Researcher: The target is a SpoU-type tRNA/rRNA methyltransferase domain-containing protein from Bacilli, possibly just one domain of it: MTNHVVLYEPLMPANTGNIARTCAGTDTVLDLIEPLGFSLDDKHMKRAGLDYWDKVKINKHDSLEDFFSYIAS

The starting binder is a nanobody: QVQLQESGGGLVQPGGSLRLSCAASGSIRSDDWVGWYRQAPGKQREPVAISLSEDRIWYAEPVKGRFTISRDNAQNKVYLQMNSLKPEDTAVYYCWLMRILGGGDSWGQGTQVTVSS

The predicted pose of the binder on its target:
């Protein structure tokens, strides 16, 4: 069983950065479900403290339905 | 890991109603996502109704207005009230729980719902 942290409509990049850092250290997948209140480009990630971005398994889902279907697959 | 057990499935005529129940062996937390999936023969398992919190609920389009999910965290129960049932609703219905803050998910064993004349 794979550990997941699931964030739906995250509006605070700094909170997302702290969570991603924990996920990188615990072999936990981070699932982000749109809408996001921020961009996932490199500049925004560094500003939010997501300098561990390359070490985190991150899935982005365009909607709740997409995430639910992903879980069932 | 929380264990889930569904009940309430059965055979019902079109237009009828059924109420599914799901008992959890552990606590259902306020931030757990809980709900129901279904799988018809030869099809992929699909989401039906998911409670994201006590106040936030998602329904699949084919069931909106006919199905109502509820959760009773104090009793560790999740319910699915299914009204105006159609033959297309025939499936095995699975209870699902996900610990979204650093856990995994759990599935029930399923309960058969058959809508047929």
């Amino acid at each position: 069983m794979t550990n997941h942290v699931v964030l739906y409509e995250p509006l605070m990049p700094a909170n997302t950065g702290n969570i991603a850092r924990t996920c990188a250290g615990t072999d936990t997948v981070l699932d982000l479900i749109e809408p996001l209140g921020f961009s996932l480009d490199d500049k925004h990630m560094k500003r939010a403290g997501l300098d561990y971005w390359d070490k985190v398994k991150i899935n982005k889902h365009d909607s709740l339905e997409d995430f639910f279907s992903y879980i069932a697959s | 890991q929380v264990q889930l057990q569904e009940s309430g499935g059965g055979l019902v005529q079109p237009g009828g109603s059924l109420r599914l129940s799901c008992a959890a062996s552990g606590s259902i937390r306020s931030d757990d996502w809980v709900g129901w999936y279904r799988q018809a023969p030869g099809k992929q398992r699909e989401p039906v109704a998911i409670s994201l919190s006590e106040d936030r609920i998602w329904y699949a389009e084919p069931v909106k207005g006919r199905f109502t999910i509820s959760r009773d965290n104090a009793q560790n129960k999740v319910y699915l009230q299914m009204n105006s049932l159609k033959p297309e609703d025939t499936a095995v219905y699975y209870c699902w729980l996900m610990r979204i803050l650093g856990g995994g998910d759990s599935w029930g064993q399923g309960t058969q719902v058959t809508v047929s004349s």

Where does it sit?

Modeller: Every structure and binding effect here is inferred by computation, not measured. Numbering is sequential along each chain and follows no antibody scheme.

The nanobody covers a target helix carrying L64, F67, F68 and I71, and a neighbouring strand running from H4 to Y8. Binder W33, in CDR1, spans both. CDR2, framework residues Y37 and P47, and the start of CDR3 gather around target F68. Further along, CDR3 forms backbone hydrogen bonds with target H4 and V6. Each variant is made from the best design so far, called the reference, and compared with it.

Researcher: Is the variant with G to I at position 103 worse at binding than the starting design?

Modeller: Yes, it is predicted to be worse. This CDR3 glycine pairs with the backbone of target H4. Isoleucine rests against target N3 instead, and binder G102 also loses its bond to H4. Binder Q1 and M98 lose contact with target M1 and H4, respectively. The branched side chain may push the loop out of alignment.

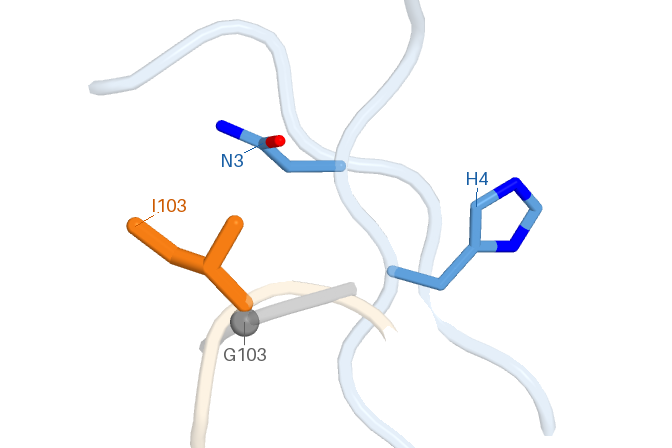
G to I at position 103 near target N3 and H4, with the old side chain gray, the new one orange and target residues blue. The close-ups each come from a single predicted structure, whose polar contacts are dashed; the text follows the consensus of the predictions, so the two can differ.

Researcher: Is binding gained or reduced with D to Q at position 105?

Modeller: Gained, by prediction. The CDR3 aspartate only grazes target M1 and I71. Glutamine lies against I71 and hydrogen-bonds to its backbone, while binder W107 gains contact with target A72. Glutamine is longer and can donate a hydrogen bond to a backbone carbonyl, which likely explains the benefit. This variant becomes the reference.

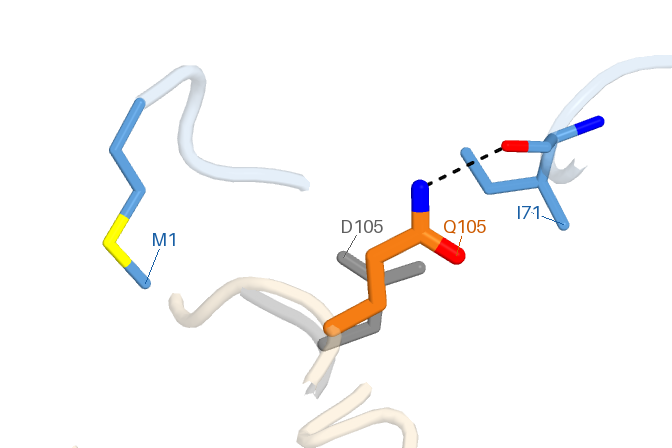
D to Q at position 105, with target M1 and I71.

Researcher: Evaluate W to Y at position 58 together with G to Y at position 103.

Modeller: The pair is expected to underperform the reference. In CDR2, Y58 gains a hydrogen bond to target E65 and keeps F68, but loses L64. Binder Y103 trades backbone pairing with target H4 for a bond to N3, and binder Q105 stops packing against target I71. Either change could be responsible.

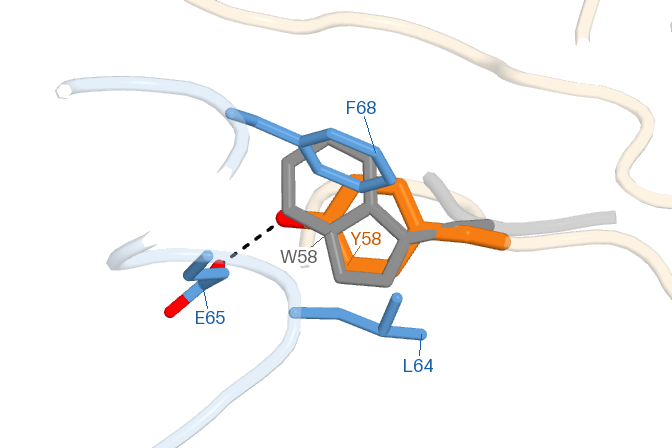
W to Y at position 58, with target L64, E65 and F68.

Researcher: Is G to D at position 102 an improvement or a regression?

Modeller: A predicted regression. The CDR3 glycine bonds to the backbone of target H4, whereas aspartate finds no lasting contact. A carboxylate is costly to remove from water, so it may keep this part of the loop off the target.

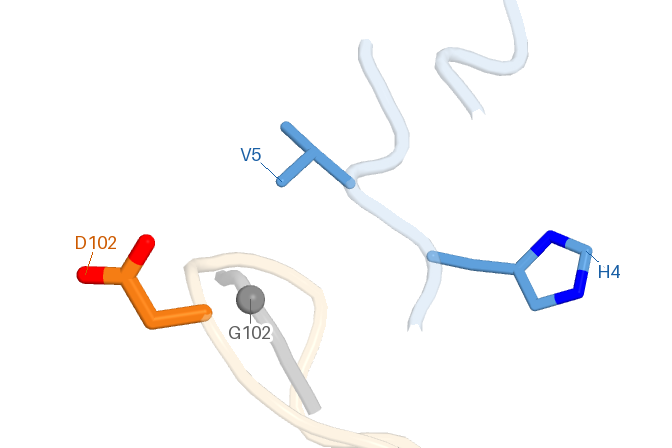
G to D at position 102, with target H4 and V5.

Researcher: True or false: L to W at position 101 would outperform the reference.

Modeller: True, it is predicted to bind better. Leucine at this CDR3 position only brushes target H4 and V5. Tryptophan settles against V5 and L7, so its broad ring seems to cover hydrophobic surface that leucine cannot reach. The reference now carries W101 and Q105.

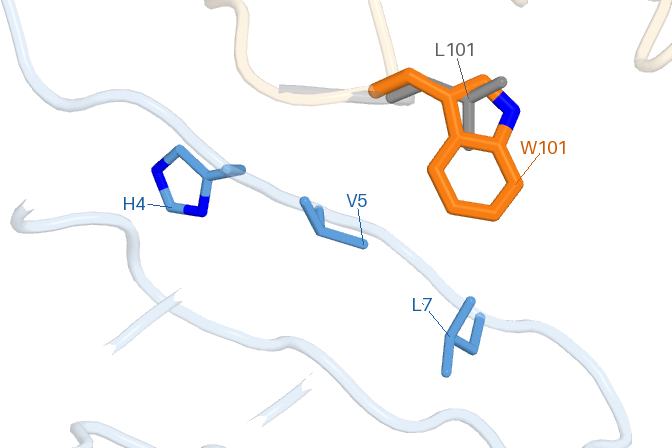
L to W at position 101, with target H4, V5 and L7.

Researcher: Does W to M at position 96, combined with I to N at position 100, impair binding?

Modeller: Yes, predicted binding is severely impaired. Both changes are in CDR3. W96 lies against target F68 and I71, while methionine scarcely reaches I71. N100 still hydrogen-bonds to target V6, but without isoleucine's packing or backbone-to-backbone pairing. The loop's contacts rearrange, with binder W101 replacing G102 as a backbone partner of target H4. Lost hydrophobic cover is a plausible cause, though neither change is isolated.

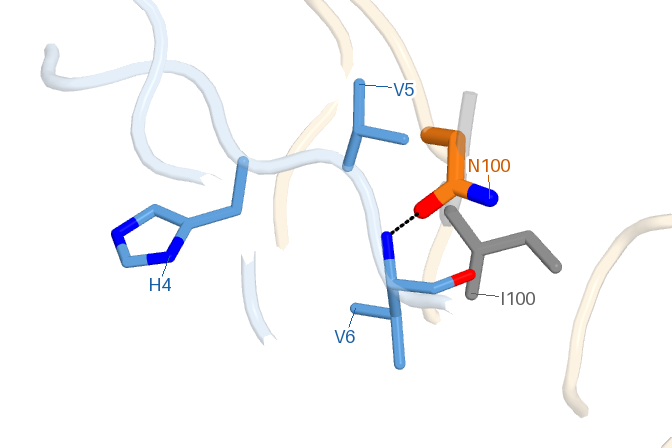
I to N at position 100, with target H4, V5 and V6.

Researcher: Is the variant with G to S at position 103 worse than the reference?

Modeller: Yes, it is modelled as worse. Serine loses the backbone bond to target H4 and only skims N3, although binder L52 gains contact with target F68. Since even a small side chain disrupts the pairing, this position may need glycine's compactness or backbone freedom.

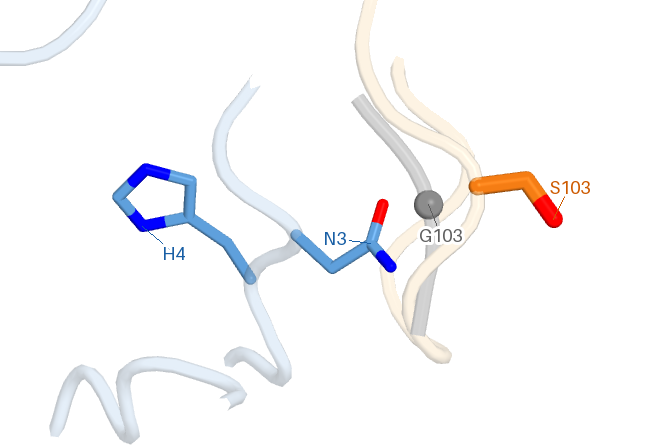
G to S at position 103, with target N3 and H4.

Researcher: Is binding gained or reduced with Q to E at position 105?

Modeller: Reduced, in the prediction. Glutamate still lies against target I71 but loses the hydrogen bond to its backbone, and a new contact between binder W101 and target I19 does not compensate. Glutamate has nearly glutamine's shape but, like the original aspartate, is charged and lacks a side-chain donor. Length alone appears insufficient.

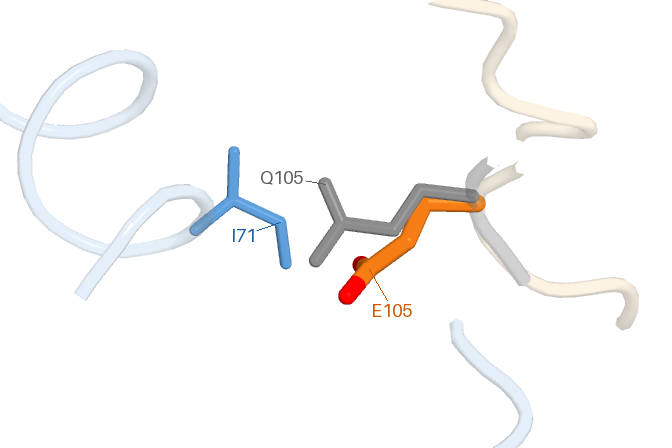
Q to E at position 105, with target I71.

Researcher: Evaluate G to A at position 103 against the reference.

Modeller: It is expected to underperform. Adding just a methyl group replaces the backbone bond to target H4 with a glancing touch on N3. Binder Q105 also loses its packing against target I71, while binder L52 gains target F68. The backbone pairing again seems to depend on glycine.

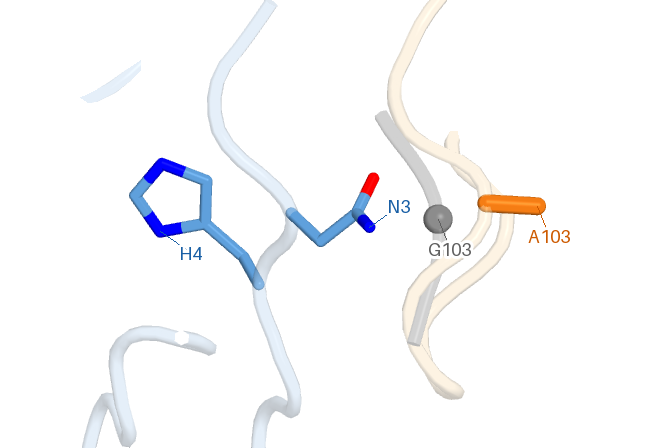
G to A at position 103, with target N3 and H4.

Researcher: Is R to K at position 56 an improvement or a regression?

Modeller: Neither; it is predicted to perform on par. The CDR2 arginine leans on target Y8 and forms a salt bridge with E9. Lysine keeps only the Y8 contact, suggesting that the salt bridge adds little. The reference keeps arginine.

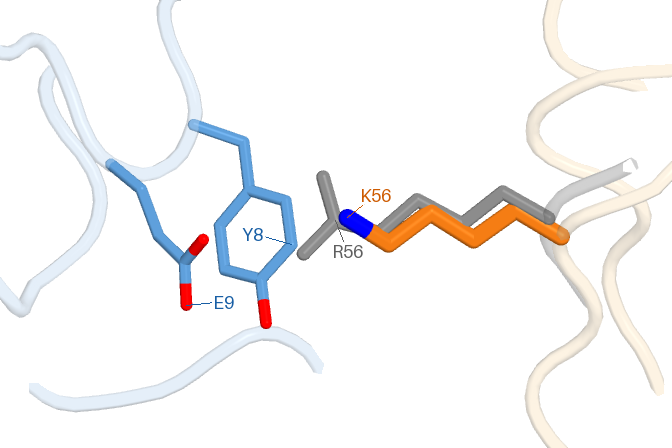
R to K at position 56, with target Y8 and E9.

Researcher: True or false: G to A at position 103 plus Q to S at position 105 would outperform the reference.

Modeller: False, it is predicted to fall far behind. Alanine again loses the bond to target H4. Serine, apparently too short, gives up glutamine's hydrogen bond and packing at target I71, and binder W107 leaves target A72. New hydrophobic contacts from binder M98 and W101 do not rescue it. Alanine alone costs less, so serine probably adds to the damage.

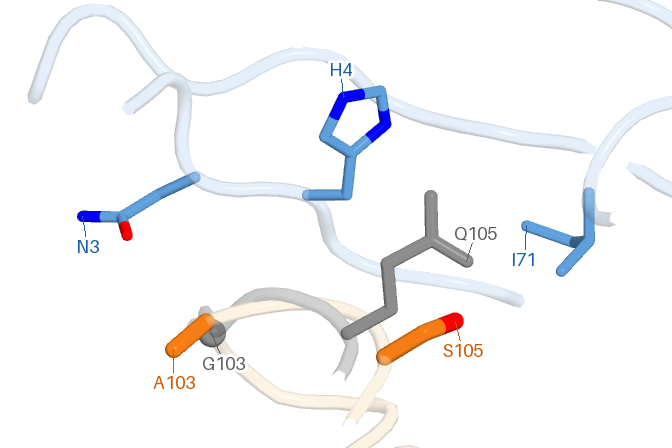
G to A at position 103 and Q to S at position 105, with target N3, H4 and I71.

Researcher: Does L to F at position 52 impair binding?

Modeller: Yes, modelled binding is impaired. The CDR2 leucine contacts target Y8 and L64; phenylalanine keeps L64 but swaps Y8 for F68. Binder R56 loses its salt bridge, and binder W58 and W96 lose target L64 and F68, respectively. The larger ring may crowd its neighbours.

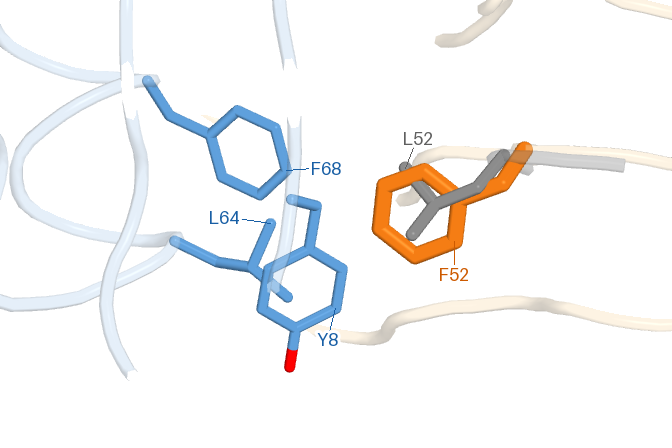
L to F at position 52, with target Y8, L64 and F68.

Researcher: Is the variant with W to F at position 33 worse at binding?

Modeller: Yes, it is predicted to be worse. Phenylalanine retains target V6, F67 and F68 but loses tryptophan's contacts with Y8, I33 and L64. Binder G103 also loses its bond to target H4, amid other CDR3 shifts. The smaller ring seems unable to fill the space between strand and helix.

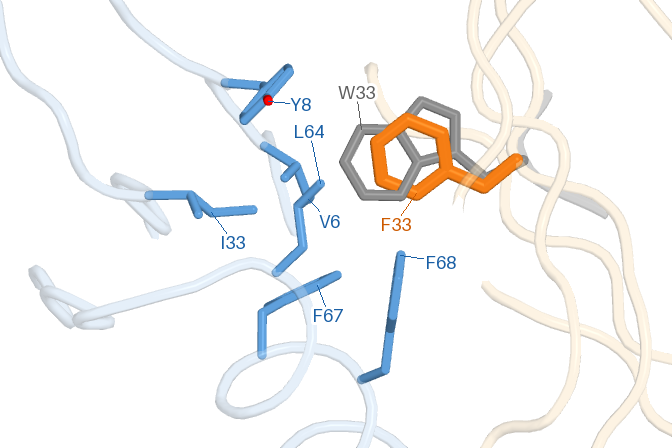
W to F at position 33, with target V6, Y8, I33, L64, F67 and F68.

Researcher: Is binding gained or reduced with R to I at position 56 and G to V at position 102?

Modeller: Greatly reduced, by prediction. Neither new residue holds a steady contact, so position 56 loses target Y8 and E9, and position 102 loses its backbone bond to target H4. Binder W96, M98 and W101 also shed packing. Isoleucine may lack the reach, and valine's branching may strain the loop, but their effects cannot be separated.

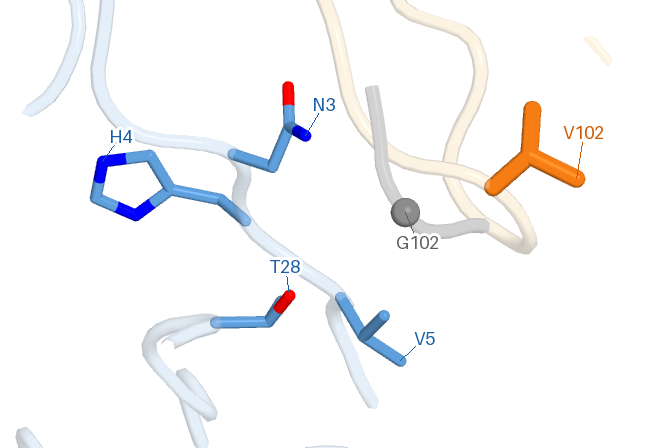
G to V at position 102, with target N3, H4, V5 and T28.

Researcher: Evaluate how W to M at position 58 affects the binder.

Modeller: It is expected to underperform the reference. Methionine keeps target L64 and F68 but loses E65. Target Y8 gains a hydrogen bond from binder R56 and loses contact with binder L52. Like tyrosine earlier, methionine covers only part of tryptophan's footprint, so breadth probably matters here.

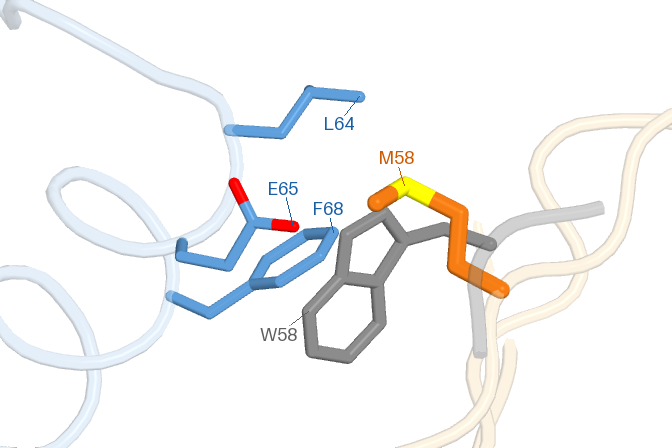
W to M at position 58, with target L64, E65 and F68.

Researcher: Is G to S at position 104 an improvement or a regression?

Modeller: Neither; computed binding is about the same. This CDR3 glycine only grazes target T2 and N3. Serine gains contact with target M1, while binder M98 loses target I71. With no backbone bond to the target at stake, this position may be more forgiving than 103. The reference keeps glycine.

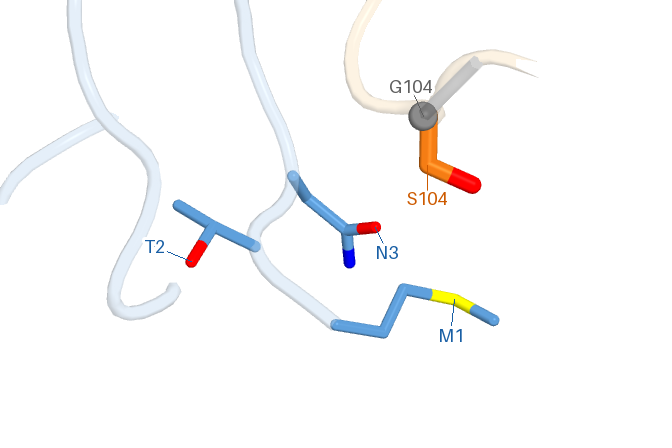
G to S at position 104, with target M1, T2 and N3.

Researcher: True or false: G to K at position 103 would outperform the reference.

Modeller: False, it is predicted to underperform. Lysine merely brushes target N3 and H4, and the backbone bond to H4 disappears. Small, large, polar and hydrophobic replacements all lose that bond, which points to a need for glycine itself.

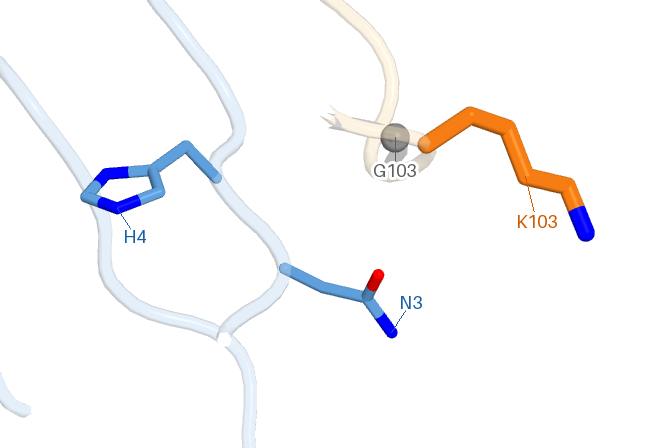
G to K at position 103, with target N3 and H4.

Researcher: Does I to T at position 100, combined with G to F at position 102, impair binding?

Modeller: No, it improves predicted binding. Threonine, branched like isoleucine, preserves the packing and backbone bond at target V6. Phenylalanine keeps the backbone bond to target H4, unlike aspartate or valine, and adds packing against V5, T22 and T28. Binder W101 exchanges target L7 for I19. The added packing could explain the gain, but no variant isolates either change. Both join the reference.

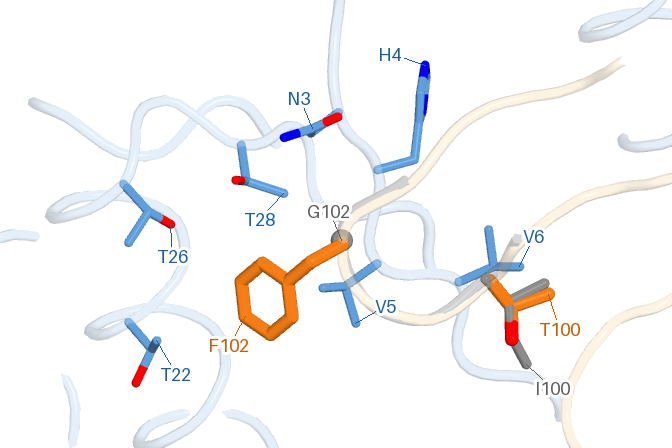
I to T at position 100 and G to F at position 102, with target H4, V5, V6, T22 and T28.

Researcher: Is the variant with L to H at position 52 worse than the reference?

Modeller: Yes, it is predicted to be far worse. In this reference, leucine contacts target Y8, L64 and F68; histidine holds none of them. Binder W58, W96 and T100 also lose packing against target L64, F68 and V6, respectively. A polar ring probably suits this hydrophobic patch poorly and, like phenylalanine, may be the wrong shape.

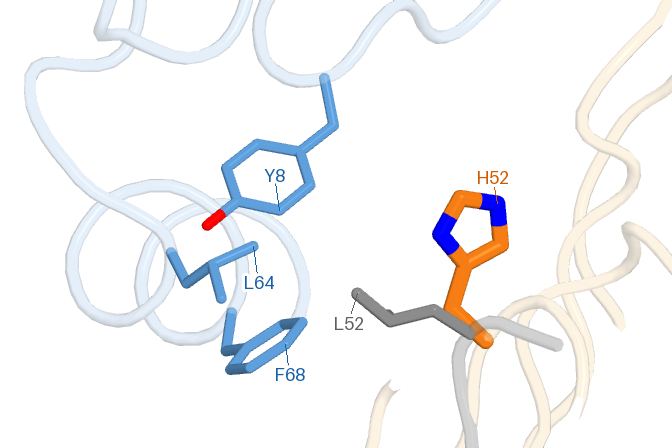
L to H at position 52, with target Y8, L64 and F68.

Researcher: Which design is best overall?

Modeller: The one combining I to T at position 100, L to W at position 101, G to F at position 102 and D to Q at position 105: QVQLQESGGGLVQPGGSLRLSCAASGSIRSDDWVGWYRQAPGKQREPVAISLSEDRIWYAEPVKGRFTISRDNAQNKVYLQMNSLKPEDTAVYYCWLMRTWFGGQSWGQGTQVTVSS

It is predicted to bind far better than the starting design, with moderate confidence in the modelled interface.

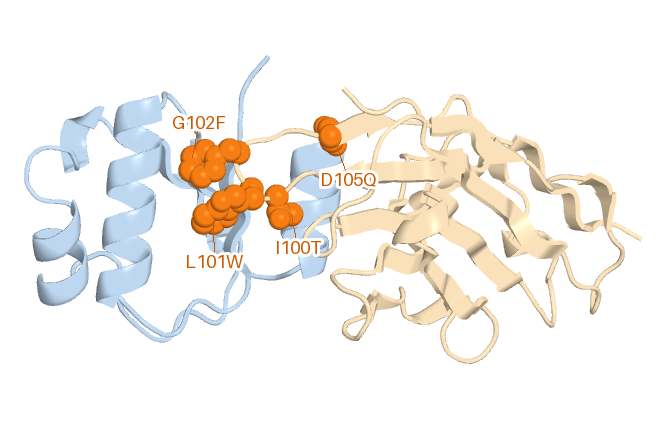
The final complex, with the target pale blue, the binder pale orange and side chains that differ from the start as orange spheres.

Researcher: What does this target want from a binder?

Modeller: The predictions favor a closely fitted hydrophobic face over target Y8, L64, F68 and I71. On the binder, that means broad tryptophans at 33 and 58, leucine at 52, and probably tryptophan at 96, which is only changed in a pair. Smaller replacements at 33 or 58 and rings at 52 fare worse.

Along the target's H4 to V6 strand, they favor a CDR3 that preserves backbone pairing while adding packing: threonine or isoleucine at 100, tryptophan at 101, phenylalanine at 102 (seen only with T100), and glycine at 103. Avoid any side chain at 103, aspartate at 102 and, less certainly, valine at 102 or asparagine at 100.

At binder position 105, they favor glutamine, which can reach and hydrogen-bond to the backbone of target I71, over acidic or short side chains. Positions 56 and 104 appear more tolerant, accepting lysine and serine, respectively, with little predicted effect.